The target is a DUF2007 domain-containing protein from Candidatus Anoxychlamydiales bacterium.

Target sequence, possibly a single domain: MSEIVCIKIFIDKLKAEICKDYLSKEGIVSYLNSDDCGGLEPQMAIHGVKLMVNEEDSKRALALISDLETN

Starting antibody Fv, numbered sequentially along each chain: VH: EVQLVESGGGVVQPGGSLRLSCAASGFTIRDYWMHWVRQAPGKGLEWVSVIGLSKSTIYYADSVKGRFSISRDDSKNSLYLQMNSLRTEDTALYYCAKEGVEIDDGSEVPGDFLDVWGQGTTVTVSS VL: QSVLTQPPSASGTPGQRVTISCSGSSSNIGRFSVNWYQQLPGTAPKLLIYSNSNRPSGVPDRFSGSKSGTSASLAISGLQSEDEADYYCAAWDSSNKYVFGGGTKLTVL

Structures and outcomes alike are computed: each comparison rests on a predicted interface, not on an experiment.

## Variant 1

Heavy-chain L53->P + E99->F + D112->I ranks far lower than the starting design, which remains the reference. There, heavy-chain L53 in CDR-H2 hydrogen-bonds to target E55 through its backbone, while in CDR-H3, E99 forms a salt bridge with target K59 and D112 grazes that lysine. Proline lacks a backbone NH and the other edits remove negative charge, so any of them could be costly. The variant cannot be placed reliably, leaving its contacts unknown.

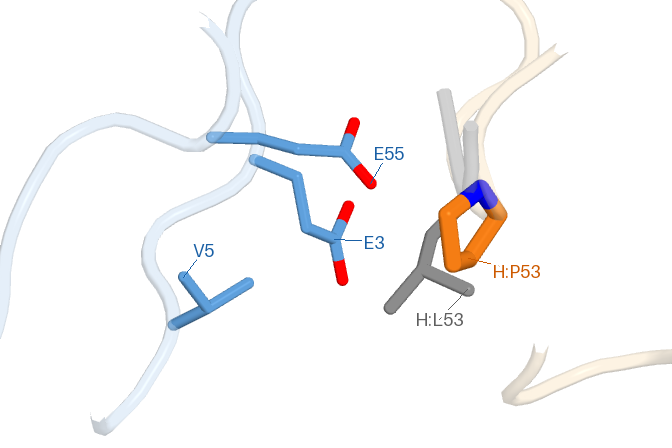
Heavy-chain L53->P overlaid on the reference pose, with the old side chain gray, the new one orange and target E3, V5 and E55 blue. In every panel, a dashed line is a polar contact in that particular model; some don't hold up in repeat predictions, and the text doesn't count them.

## Variant 2

With heavy-chain W33->E + D105->A + V109->I, predicted binding is greatly reduced. Heavy-chain W33 in CDR-H1 hydrogen-bonds to target E55 and lies against both E55 and K59. In CDR-H3, D105 skims target I11 and V109 rests on target I7. No dependable pose emerges, but replacing a large ring with an acid beside target E55 is a plausible cause.

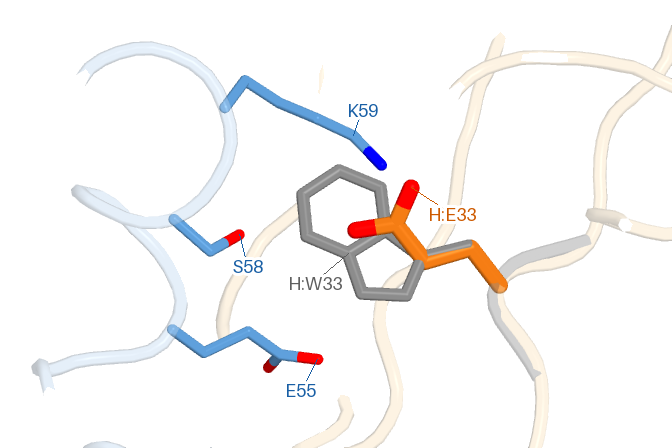
Heavy-chain W33->E overlaid on the reference pose, with target E55, S58 and K59.

## Variant 3

Heavy-chain S107->V is favored by the calculation. The CDR-H3 serine hardly reaches target I9, a strand residue, whereas valine settles against it. The gain belongs to this edit alone, and probably comes from pairing a nonpolar side chain with the isoleucine. This variant becomes the reference.

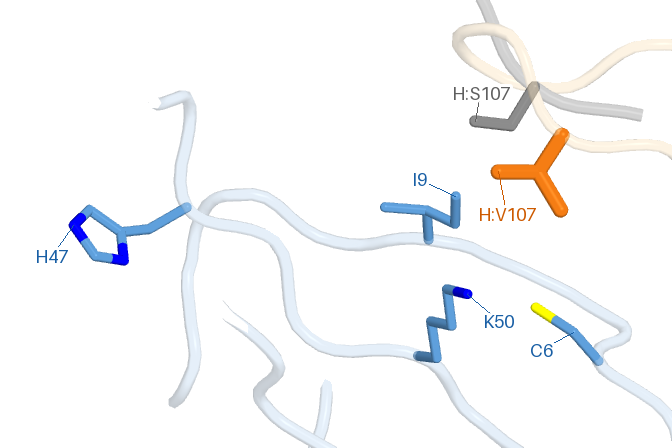
Heavy-chain S107->V with target C6, I9, H47 and K50.

## Variant 4

Heavy-chain W33->Q + V107->L + P110->M is strongly disfavored. The edits remove the tryptophan ring from target E55 and K59, and enlarge the CDR-H3 residues that meet target I9 (heavy-chain V107) and target L62 (heavy-chain P110). The modelled complex is too uncertain to show which change matters.

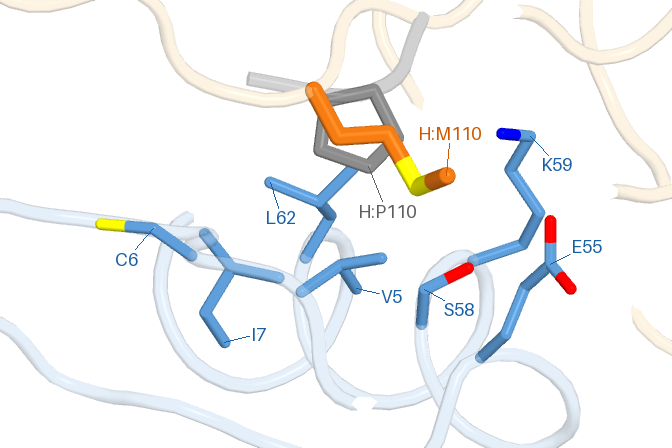
Heavy-chain P110->M with target residues including V5, I7, S58 and L62.

## Variant 5

For heavy-chain G52->F + Y59->M, predicted binding is sharply reduced. Both original CDR-H2 residues make only marginal contact, the glycine with target E55 and the tyrosine with target E56. These contacts do not explain the loss, and the variant has no trustworthy pose. The loop may simply lack room for phenylalanine.

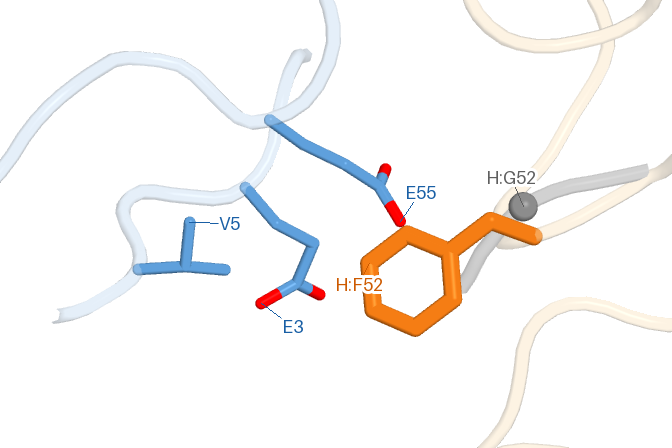
Heavy-chain G52->F overlaid on the reference pose, with target E3, V5 and E55.

## Variant 6

Heavy-chain L53->V + heavy-chain T57->V + light-chain F32->S ranks lower. Heavy-chain V53 keeps the backbone bond to target E55 and also meets target E3. Heavy-chain V57, in CDR-H2, contacts target E55 and E56 but loses threonine's hydrogen bond to E55. In CDR-L1, F32 covers target K59, R60 and A63, while serine only brushes A63. Either the missing hydroxyl or the uncovered helix surface could account for the drop.

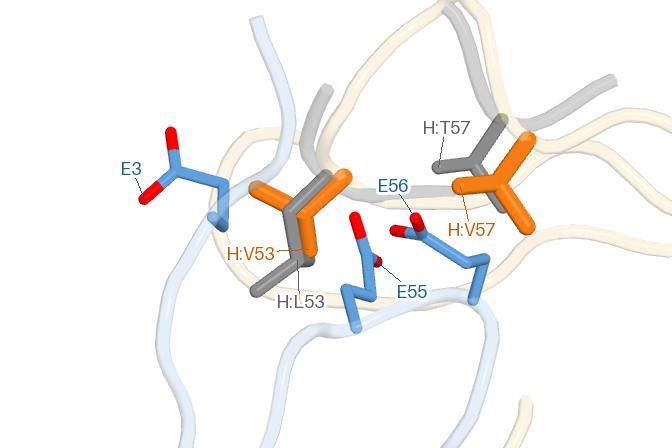
Heavy-chain L53->V + T57->V with target E3, E55 and E56.

## Variant 7

The calculation puts heavy-chain S54->D + P110->L far below the reference. In CDR-H2, residue 54 keeps its backbone bond to target E55 and trades a hydrogen bond to the backbone of target M1 for one to S2, but now brings negative charge close to E55. Heavy-chain L110 touches target S58 as well as L62. Elsewhere, heavy-chain D104 loses its salt bridge with target K8, and heavy-chain D112 its contact with target K59. Repulsion and a disturbed CDR-H3 may both contribute.

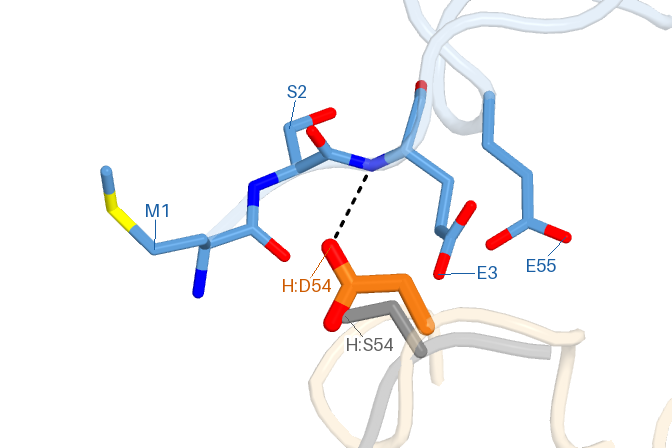
Heavy-chain S54->D with target M1, S2, E3 and E55.

## Variant 8

Heavy-chain D104->L + P110->T reduces predicted binding. In CDR-H3, D104 pairs with target K8 and hydrogen-bonds to the backbone of target I9; a leucine side chain can do neither. Heavy-chain T110 gains hydrogen bonds to the backbone of target C6 but gives up proline's contact with target L62, and heavy-chain D112 comes away from target K59. The new bonds apparently do not repay these losses.

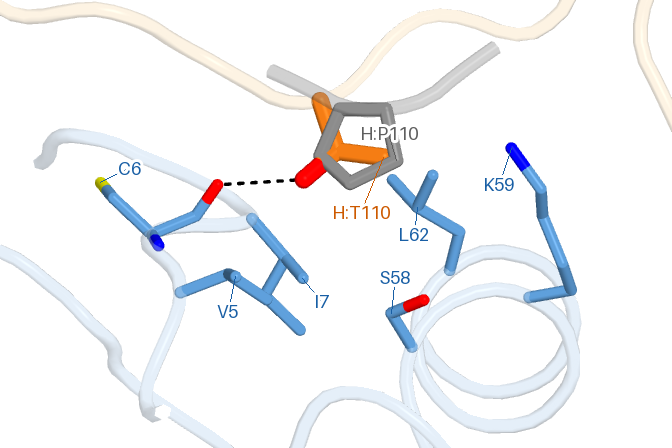
Heavy-chain P110->T with target residues including C6, K59 and L62.

## Variant 9

Heavy-chain S54->D + S56->T is heavily disfavored by the calculation. The aspartate again sits near target E55, and serine's bond to the backbone of target M1 is gone. Also in CDR-H2, T56 loses serine's faint contact with target M1 and S2, while T57 shifts from target E55 to E56, giving up its hydrogen bond. Both variants carrying heavy-chain D54 fare poorly, which suggests charge repulsion, although neither isolates it.

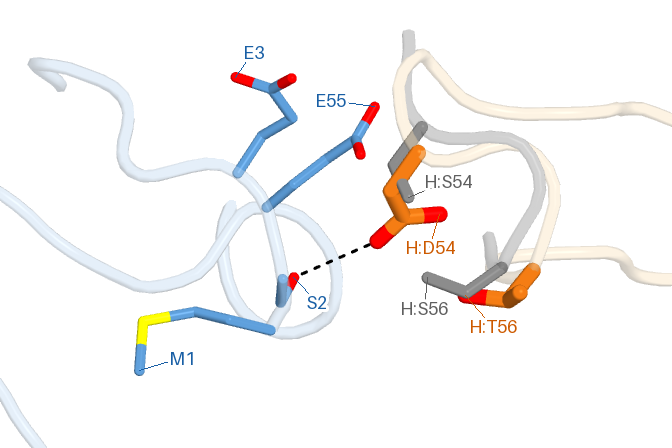
Heavy-chain S54->D + S56->T with target M1, S2, E3 and E55.

## Variant 10

Heavy-chain W33->F + D112->A ranks much lower. Phenylalanine is aromatic but lacks the indole NH that can bond to target E55, and alanine shortens a side chain lying against target K59. With no reliable placement and a second edit present, this only suggests that aromatic character is not enough at heavy-chain position 33.

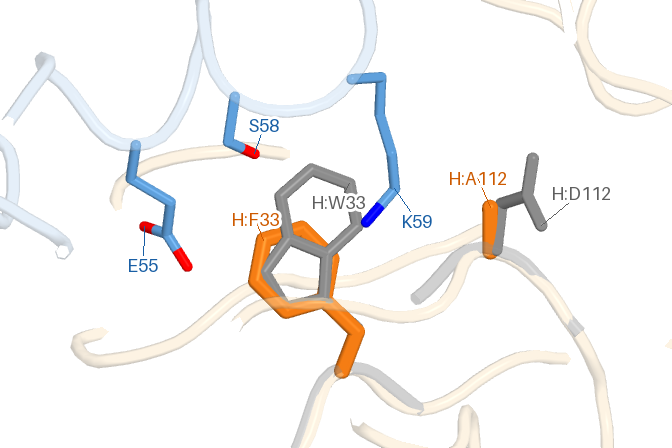
Heavy-chain W33->F + D112->A overlaid on the reference pose, with target E55, S58 and K59.

## Variant 11

With heavy-chain L53->K + E108->D, predicted binding is improved. The lysine preserves the backbone bond to target E55 and lies along target E3, forming a salt bridge with it. In CDR-H3, residue 108 only grazes target C6 before and after. Nearby contacts shift: heavy-chain S54 exchanges its bond to target M1 for contact with S2, and heavy-chain T57 leans on target E56 instead of E55. Positive charge at this acidic patch is the likelier cause, though it is not tested alone. Both edits enter the reference.

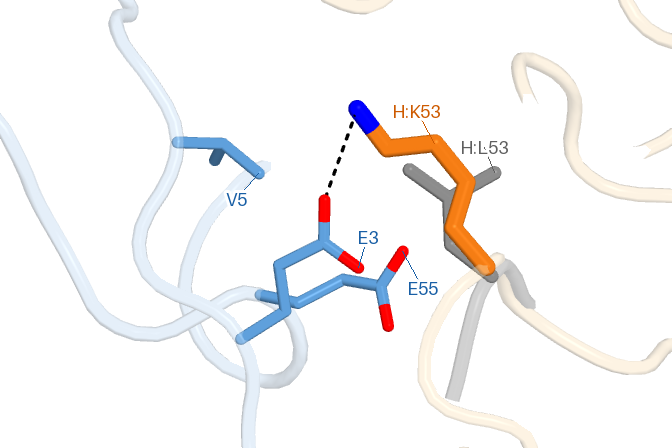
Heavy-chain L53->K with target E3, V5 and E55.

## Variant 12

Heavy-chain D105->M + heavy-chain V109->I + light-chain R31->S ranks higher. Methionine lies across target I9 and I11, where aspartate makes little contact. Isoleucine keeps valine's contacts with target C6 and I7 and extends to L62. In CDR-L1, serine removes a positive charge near target R60 and just skims A63. Better nonpolar packing and less repulsion may each help, and all three edits are carried forward. Heavy-chain V109->I also appears in variant 2, so that loss probably stems from its companion edits.

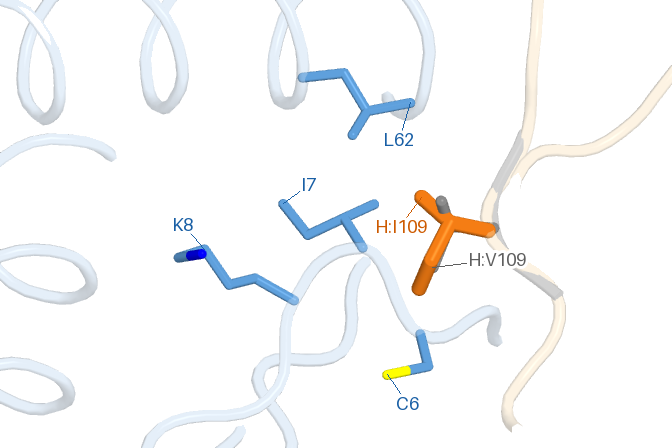
Heavy-chain V109->I with target C6, I7, K8 and L62.

## Variant 13

Heavy-chain S56->E leaves predicted binding essentially unchanged. Serine scarcely meets target S2, while glutamate rests against target M1 and hydrogen-bonds to its backbone. Chain ends are often mobile, which may be why the added contact brings no clear gain. The reference keeps serine.

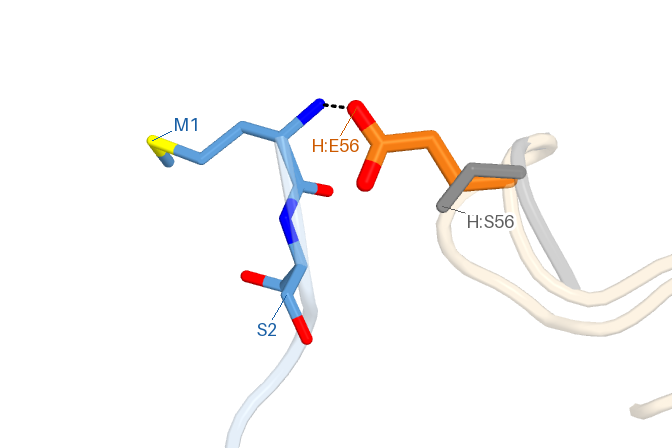
Heavy-chain S56->E with target M1 and S2.

## Variant 14

Heavy-chain P110->Y + G111->Y is disfavored. In the reference, the CDR-H3 proline nestles among target V5, S58 and L62, but its replacement retains only a glancing contact with L62. Heavy-chain Y111 keeps glycine's backbone bond to target K59 and adds contact with L62, while heavy-chain D104 loses its bond to target I9. The bulky rings seem to fit poorly where the target's strand and helix meet.

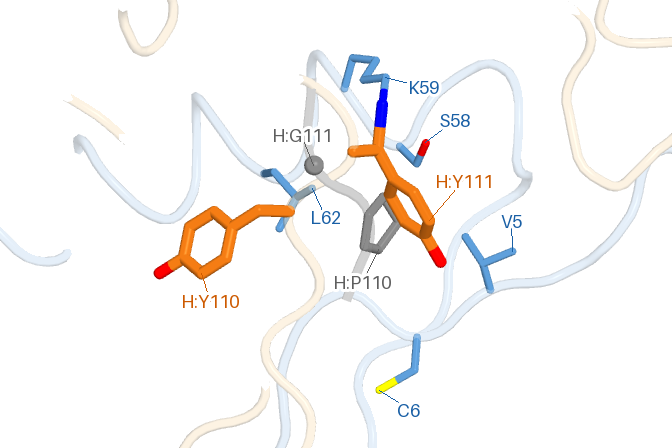
Heavy-chain P110->Y + G111->Y with target V5, C6, S58, K59 and L62.

## Variant 15

After heavy-chain K53->G + D104->S, predicted binding is reduced. Glycine keeps the backbone bond to target E55 but forfeits the salt bridge and packing with E3, and serine does not maintain the bond to the backbone of target I9. Heavy-chain W33 also loses its hydrogen bond to target E55, and heavy-chain P110 its contact with target S58. The cost may therefore be spread across several loops.

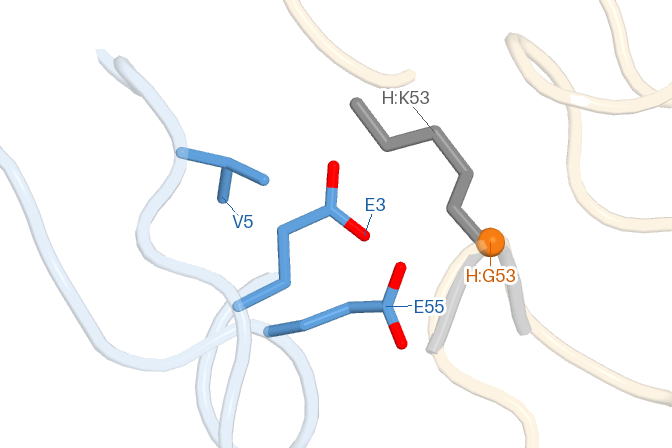
Heavy-chain K53->G with target E3, V5 and E55.

## Final design

Variant 12 is the best overall and ranks far higher than the start. It carries heavy-chain L53->K + D105->M + S107->V + E108->D + V109->I and light-chain R31->S, and its interface is predicted with confidence.

Final sequence: VH: EVQLVESGGGVVQPGGSLRLSCAASGFTIRDYWMHWVRQAPGKGLEWVSVIGKSKSTIYYADSVKGRFSISRDDSKNSLYLQMNSLRTEDTALYYCAKEGVEIDMGVDIPGDFLDVWGQGTTVTVSS VL: QSVLTQPPSASGTPGQRVTISCSGSSSNIGSFSVNWYQQLPGTAPKLLIYSNSNRPSGVPDRFSGSKSGTSASLAISGLQSEDEADYYCAAWDSSNKYVFGGGTKLTVL

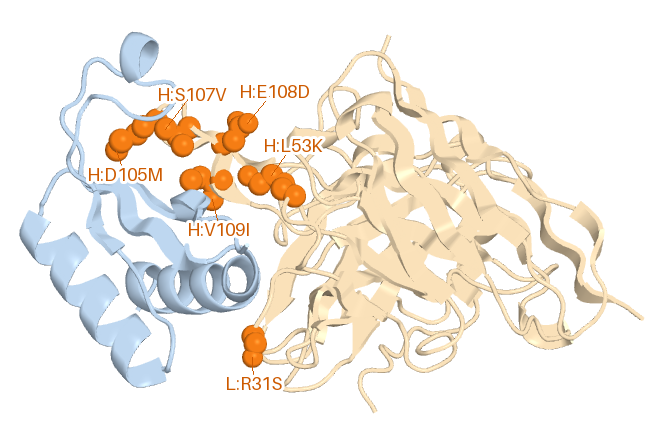
The final complex, with the target pale blue, the binder pale orange and side chains that differ from the start as orange spheres.

## What the predictions favor

Around target E3 and E55, the predictions favor hydrogen-bond donors and positive charge: heavy-chain W33 and T57, the backbone at heavy-chain 53 and 54, and lysine at 53. Target K59 is best met by heavy-chain E99, D112 and the G111 backbone, with aromatic cover from heavy-chain W33 and light-chain F32 and W92.

Along target V5 to I11 and the neighboring L62, they favor nonpolar heavy-chain M105, V107, I109 and P110, with D104 bonding to the target backbone. Of the retained edits, only heavy-chain S107->V is tested alone.

The changes to avoid are inferred from combined edits: replacing heavy-chain W33, D104 or P110, adding bulk at heavy-chain G52, stripping acids or rings from around target K59, and placing like charges beside target E55 or R60.